Side-chain replacements in a minibinder for a PLAT domain-containing protein

Our target is a PLAT domain-containing protein, or possibly one domain of it: MPGITKYSLTVTALGALLLSGAVSAPAAHAEAARAESGSFLVRNDGGYVATFDVAYDLDGRRTTEKSGNFTLGVTKELEVPAGATNIDLKVEEYWLPALKTTIFTKHFESPVTECYSIWGTTLAPAYRQISC

Our starting design is a minibinder of 68 residues: DEALRRAVFDFFYEPYLEMFREENANDGGDGRVSEAELERRIRAVMRSLLADFERHPVRFVRKILSLL

Modelled complex:
Amino acid sequence: MPGITKYSLTVTALGALLLSGAVSAPAAHAEAARAESGSFLVRNDGGYVATFDVAYDLDGRRTTEKSGNFTLGVTKELEVPAGATNIDLKVEEYWLPALKTTIFTKHFESPVTECYSIWGTTLAPAYRQISC
Amino acid sequence: DEALRRAVFDFFYEPYLEMFREENANDGGDGRVSEAELERRIRAVMRSLLADFERHPVRFVRKILSLL
């Protein structure tokens, strides 16, 4: 049920439009129902401050979701909506608030659920995939 | 040199603490941590940074300069 609830909030203001709809779009609903969402989880096991973002195409737009900054011992998770494509994950570490370096990137054509540990030190960061 | 260690610590500590205070205040939801826990976590990061500097001082400095 995630992601559909927001569409219903705007309908109640135009009650007169309820009388005009005889056309359905079952194929569009079937397409959306078949697609699965995904997520990325990153656990900071490293001696640094980290952040990650996930960018994707959906409905003709490119969106970037950001985890925010998180220090060692913290885990963050971002969801990828069903139907997203051209998905780019970028995981970074901070040297200073204005100075980041990339630990790793990943690219996916459709939503996946992947979990990672980032570890090591600021000078020598590393990552590994972990069980979700 | 203790004075050098302190200078390195101070260079990183206050910017990190301020960054995380802002994030903690702006999130507004679950996952907020106490100020004491936040400081404890940032001090752990500082210990790791100081260890990097002590073990590889030339590489550490070169890397920072390359990011400016």

The site combines strands and loops. On the target, Tyr94, Trp95, Leu96, Pro97 and Leu99 form a largely hydrophobic patch. The site continues through Gly47 to Val49 and Gly68 to Leu72, and takes in a loop carrying Thr121, Thr122 and Leu123.

The binder meets it with three helices. The first runs from the target's Leu96 toward Asn69, the second from its Thr71 toward Leu123, and the third lies along its Trp95. Every structure here is predicted, and every change in binding is a computer model's assessment of those structures, with nothing measured. Each trial modifies the best design so far, the current lead, and is compared with it.

Trial 1. We begin with Asp30Pro and Ser48Tyr together, and the result is a predicted gain. Binder position 30, in a loop, has no lasting contact with the target in either form. On helix 2, the serine touches the target's Gly47, while the larger tyrosine also reaches Leu72. That extra coverage may be useful, though this trial cannot separate the two replacements. Both go into the current lead.

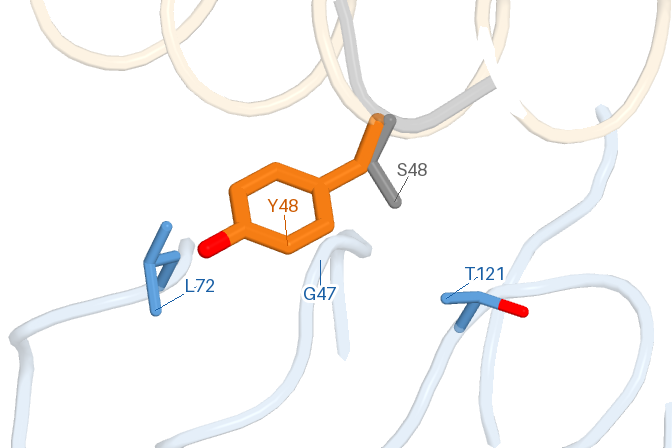
Ser48Tyr, with the old side chain in gray, the new one in orange, and target residues Gly47, Leu72 and Thr121 in blue. Here and below, any dashes link polar atoms that lie close in one sampled model; the text counts only contacts that most of the models share.

Trial 2. Leu67Phe, on helix 3, is expected to hurt. Either side chain rests against the target's Trp95, Leu99 and Thr101, but with phenylalanine the binder's neighbouring Leu68 loses touch with Leu99. Perhaps the rigid ring crowds the end of the helix. We keep leucine.

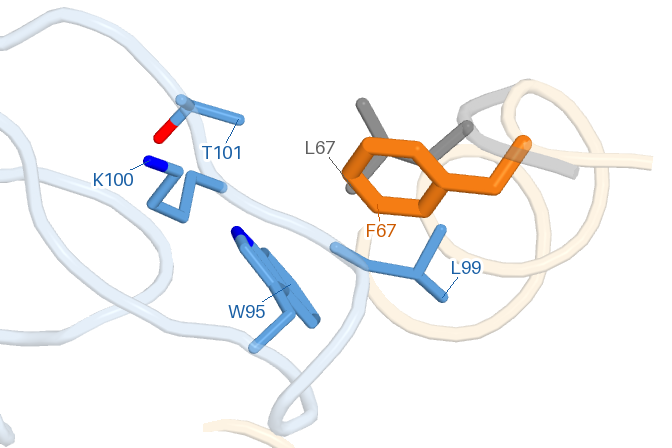
Leu67Phe beside target residues Trp95, Leu99, Lys100 and Thr101.

Trial 3. Tyr48Ser restores the serine while leaving Pro30 in place, and this design is predicted to bind more weakly. Serine forms a hydrogen bond to the backbone of the target's Gly47 but does not reach Leu72. Here position 48 is tested alone, and the broad ring appears to be worth more than that hydrogen bond. Tyrosine stays.

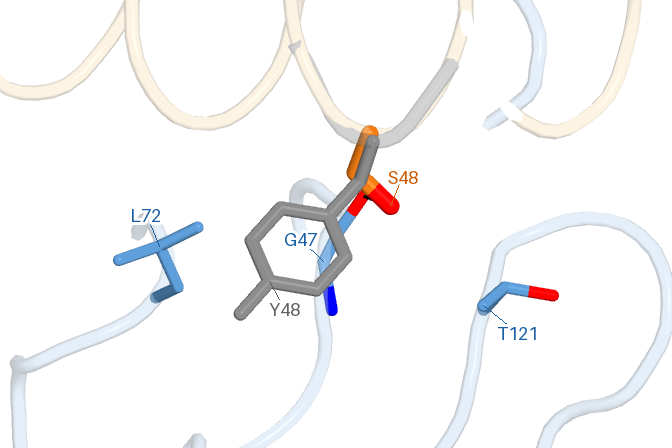
Tyr48Ser with the target's Gly47, Leu72 and Thr121.

Trial 4. With Val45Thr, on helix 2, the modelled interface deteriorates sharply. Valine touches the target's Tyr48 and Thr71, whereas threonine keeps only the first. The side chains are similar in shape, so the likely cost is placing a hydroxyl where a methyl group was buried. A new hydrogen bond from the binder's Tyr16 to the target's Leu96 backbone does not compensate, and we keep valine.

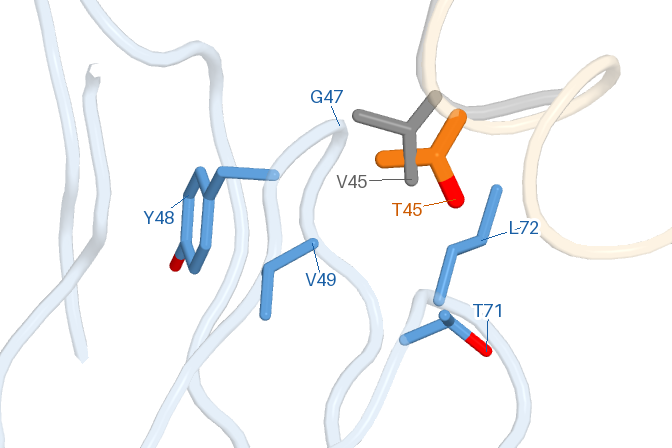
Val45Thr among target residues Gly47, Tyr48, Val49, Thr71 and Leu72.

Trial 5. Glu23Asn, on helix 1, leaves the design less likely to bind, by the model. Glutamate lies against the target's Asn69 and forms a hydrogen bond with it. Asparagine, one carbon shorter and uncharged, only grazes that residue, which suggests that reach matters here. The current lead stands.

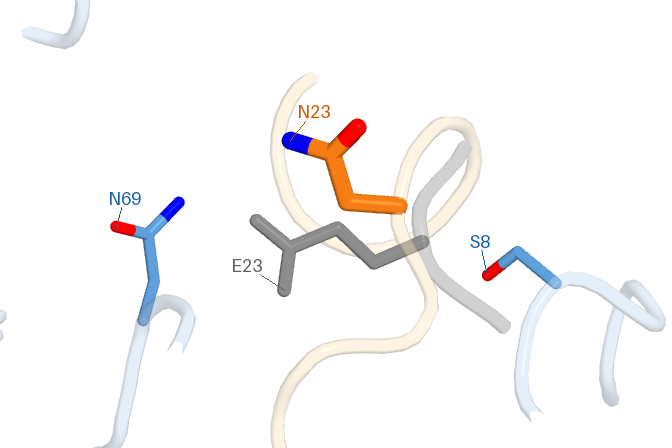
Glu23Asn near target residues Ser8 and Asn69, with the old binder overlaid on the new pose.

Trial 6. Arg59Val, on helix 3, leaves predicted binding about the same. Arginine leans on the target's Leu123, which valine hardly reaches, and the binder's Tyr16 gains a hydrogen bond to the target's Leu96 backbone. The arginine contact may be minor, or the two changes may cancel. The replacement is not carried forward.

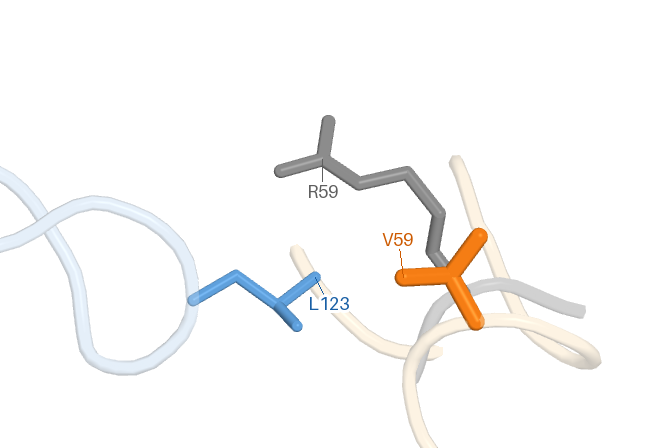
Arg59Val next to the target's Leu123.

Trial 7. Now Phe12Tyr on helix 1 comes with Leu67Val on helix 3, giving a large predicted loss. Both positions lose the target's Trp95, as does the binder's Ile64. The shorter valine also gives up the target's Thr101, retaining only Leu99. Uncovering the tryptophan is a plausible cause, but we cannot assign the loss to either replacement, and we keep neither.

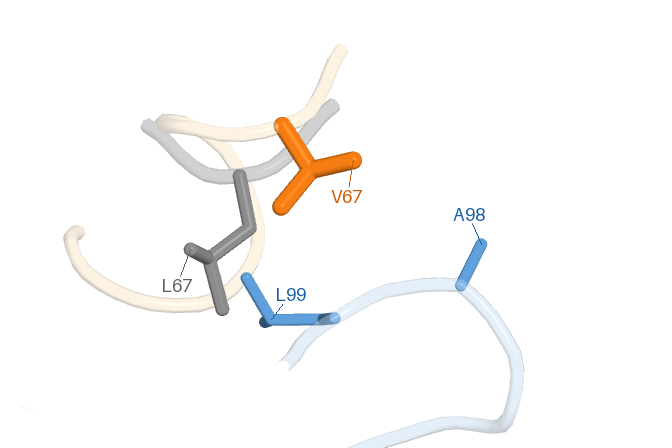
Leu67Val near target residues Ala98 and Leu99, with the old binder overlaid on the new pose.

Trial 8. With Phe20Met, on helix 1, the design is predicted to bind more tightly. Methionine meets the same target residues as the ring did: Val49, Asn69 and Thr71. Nearby, the binder's Glu23 gains the target's Gly68 and moves its hydrogen bond to the Asn69 backbone, while the binder's Tyr16 shifts its packing from Val49 and Tyr94 to Trp95. A flexible side chain may let the helix settle more comfortably. This becomes the current lead.

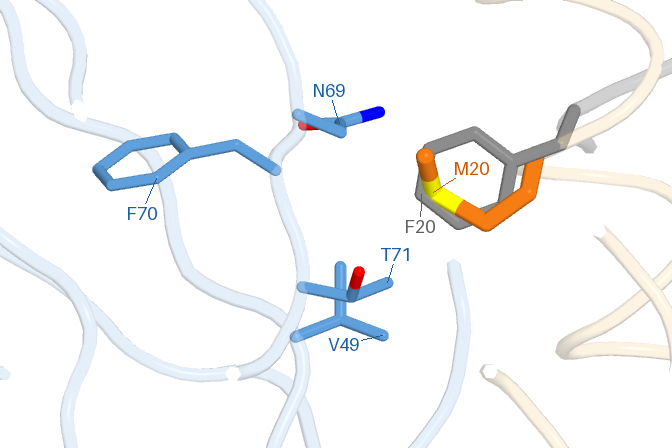
Phe20Met with target residues Val49, Asn69, Phe70 and Thr71.

Trial 9. One position earlier, Met19Arg is expected to hurt badly. Methionine spans the target's Val49, Asn69, Tyr94 and Pro97. Arginine keeps only Pro97, adding a hydrogen bond to its backbone, and its charge probably suits this mostly nonpolar surface poorly. A salt bridge appears between the binder's Asp27 and the target's Lys76, but is not enough. Methionine stays.

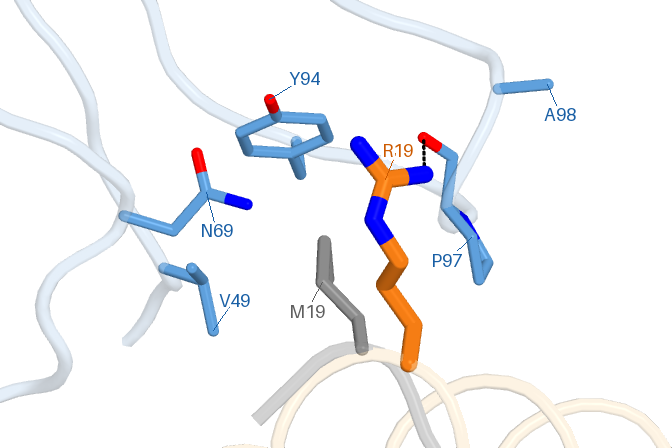
Met19Arg among the target's Val49, Asn69, Tyr94, Pro97 and Ala98.

Trial 10. Ala36Glu and Tyr48Ala, both on helix 2, bring a predicted loss. Binder position 36 makes no stable target contact before or after. At position 48, the current lead's tyrosine now touches only the target's Gly47, and so does alanine, so these contacts do not explain the result. It agrees with trial 3, although the glutamate could contribute. Both are set aside.

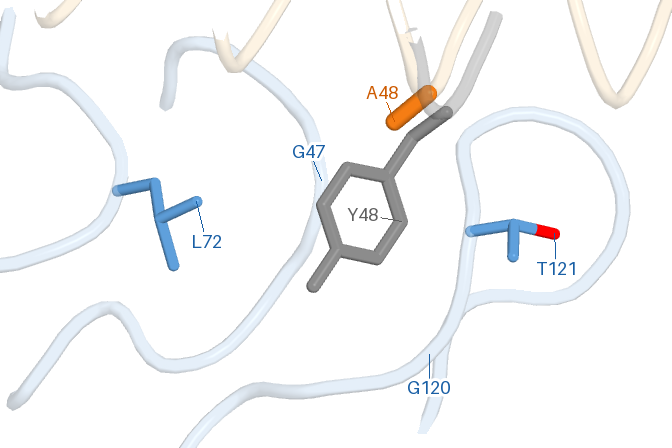
Tyr48Ala beside target residues Gly47, Leu72, Gly120 and Thr121.

Trial 11. Combine Phe11Val with Tyr48Glu, and the design is far less likely to bind, by the model. On helix 1, valine loses the contact that phenylalanine makes with the target's Leu96. Glutamate still touches the target's Gly47, but puts a charge where a ring was. Either could be costly, and the current lead is unchanged.

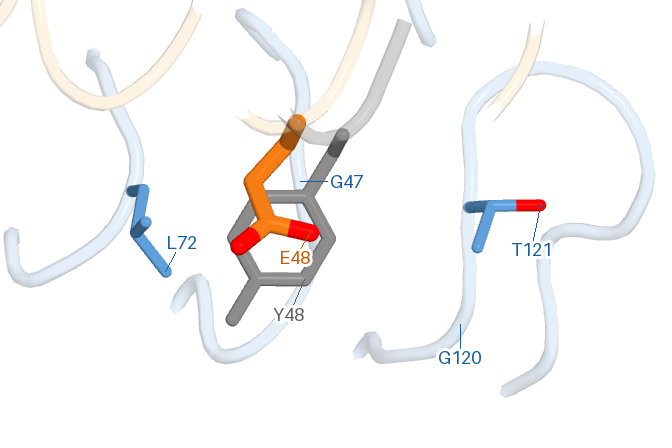
Tyr48Glu with the target's Gly47, Leu72, Gly120 and Thr121.

Trial 12. With Asp52Thr on helix 2 and Phe60Leu on helix 3, the design is predicted to bind much more weakly. Aspartate forms hydrogen bonds to the target's Thr121 and to the backbone of Thr122 and Leu123, whereas threonine merely touches Leu123. Leucine at 60 still meets the target's Trp95. The lost hydrogen bonds look the likelier cause, though neither replacement is tested alone. We discard both.

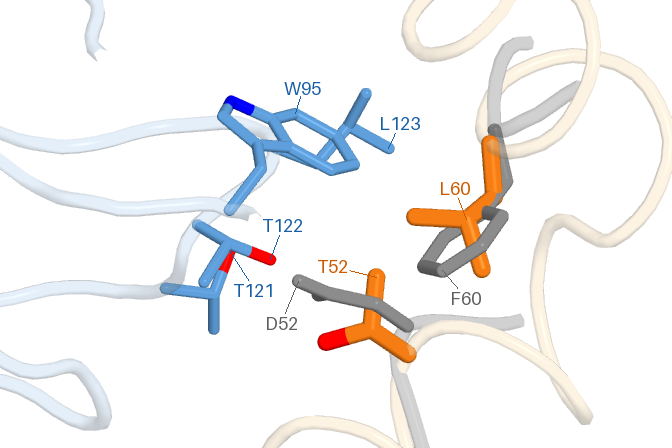
Asp52Thr and Phe60Leu with target residues Trp95, Thr121, Thr122 and Leu123.

Trial 13. Next come Glu23Met and Arg59Ile, and the modelled interface deteriorates. Methionine reaches the target's Asn69, but loses glutamate's hydrogen bond to that backbone and its contact with Gly68. Isoleucine, like arginine, rests on the target's Leu123. Read alongside trials 5 and 6, this points toward position 23 without proving it. Neither replacement is kept.

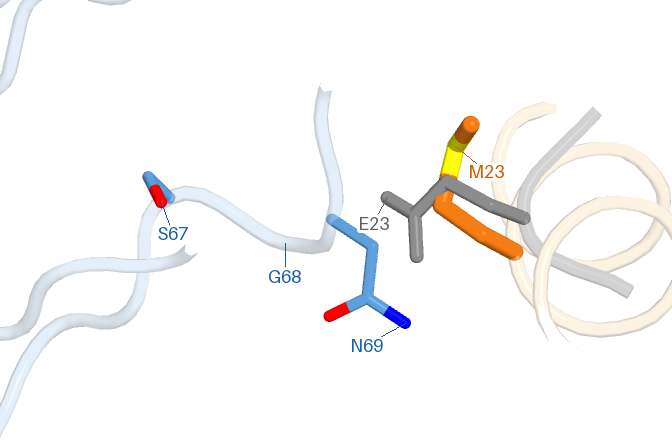
Glu23Met beside target residues Ser67, Gly68 and Asn69.

Trial 14. Tyr16Leu, on helix 1, is expected to help. Tyrosine lies against the target's Trp95 and forms hydrogen bonds to the backbone of Tyr94 and Trp95, while leucine only brushes Tyr94 through Pro97. Elsewhere, the binder's Pro15 gains the target's Leu96, and its Glu23 and Arg59 gain hydrogen bonds to the target's Asn69 and Leu123 backbone, respectively. Leucine's own contacts do not explain the gain, but its smaller size may let other residues seat better. It joins the current lead.

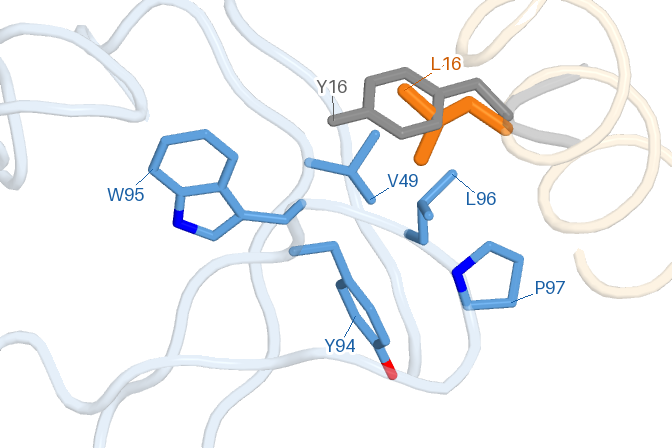
Tyr16Leu among target residues Val49, Tyr94, Trp95, Leu96 and Pro97.

Trial 15. His56Ile, in the loop before helix 3, and Phe60Val together produce a predicted loss. Isoleucine scarcely meets the target's Leu123, on which histidine rests, and valine loses phenylalanine's contact with the target's Trp95. The binder's Asp52 and Arg59 also lose backbone hydrogen bonds to the target's Thr122 and Leu123, respectively. The pair seems to loosen this whole region, and is dropped.

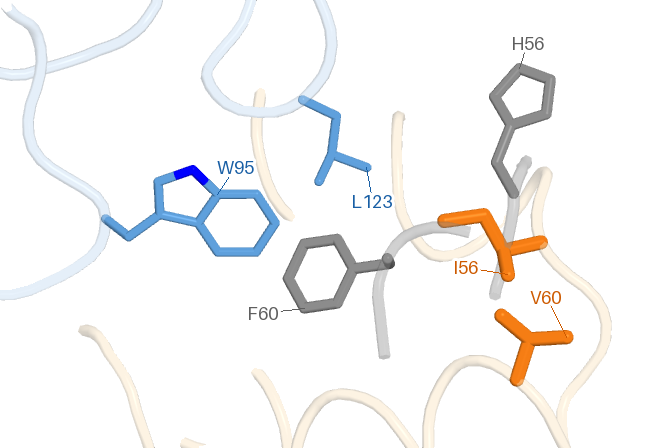
His56Ile and Phe60Val with the target's Trp95 and Leu123.

Trial 16. With Pro15Val on helix 1 and Leu49Ser on helix 2, the modelled interface deteriorates greatly. Proline touches the target's Leu96 and Pro97, and valine only Pro97. Serine trades leucine's packing against the target's Thr122 for a hydrogen bond, and the binder's Arg59 lets go of the target's Leu123. Reduced nonpolar contact at either position may be responsible. We keep the current lead.

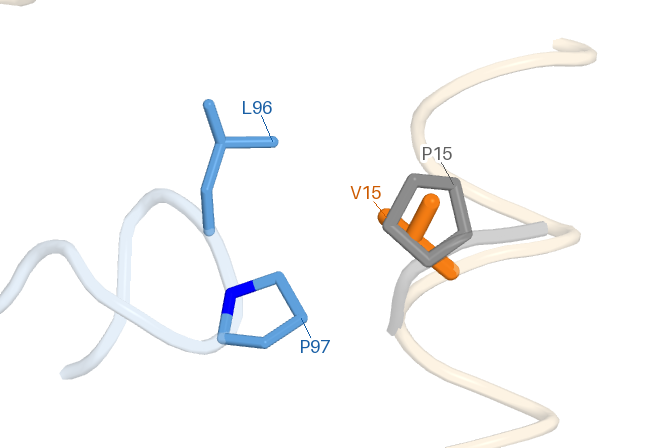
Pro15Val beside target residues Leu96 and Pro97.

The best design overall comes from trial 14. It carries Tyr16Leu, Phe20Met, Asp30Pro and Ser48Tyr, has a confidently modelled interface, and is predicted to bind much more tightly than the start.

Here is its sequence: DEALRRAVFDFFYEPLLEMMREENANDGGPGRVSEAELERRIRAVMRYLLADFERHPVRFVRKILSLL

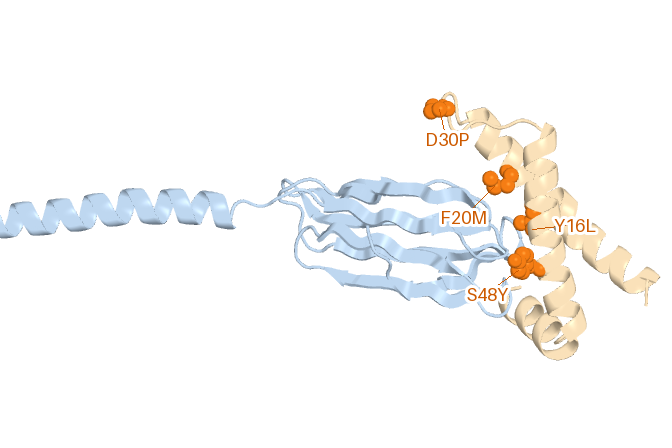
The final complex, with the target in pale blue, the binder in pale orange, and side chains that differ from the start as orange spheres.

So what does this target want from a binder? The predictions favor hydrophobic cover over its Trp95, Leu96, Pro97 and Leu99, supplied by the binder's Phe11, Phe12, Pro15, Phe60, Ile64 and Leu67, although the evidence for most of these comes from paired replacements or contacts alone. Single replacements favor leucine at binder positions 16 and 67, methionine at 19 and 20, valine at 45 and tyrosine at 48.

They also favor acidic side chains that can form hydrogen bonds with the target's loops: Glu23 toward Asn69 and, less certainly, Asp52 toward Thr121 through Leu123. Binder position 59 appears more tolerant, and Pro30 has no demonstrated role of its own.

The predictions argue against arginine at 19, a polar group at 45, a short side chain at 23 or 48, and the aromatic rings tried at 16, 20 and 67. They also caution against trading nonpolar contact for a hydrogen bond, since several designs here gain such a bond and are still predicted to bind more weakly.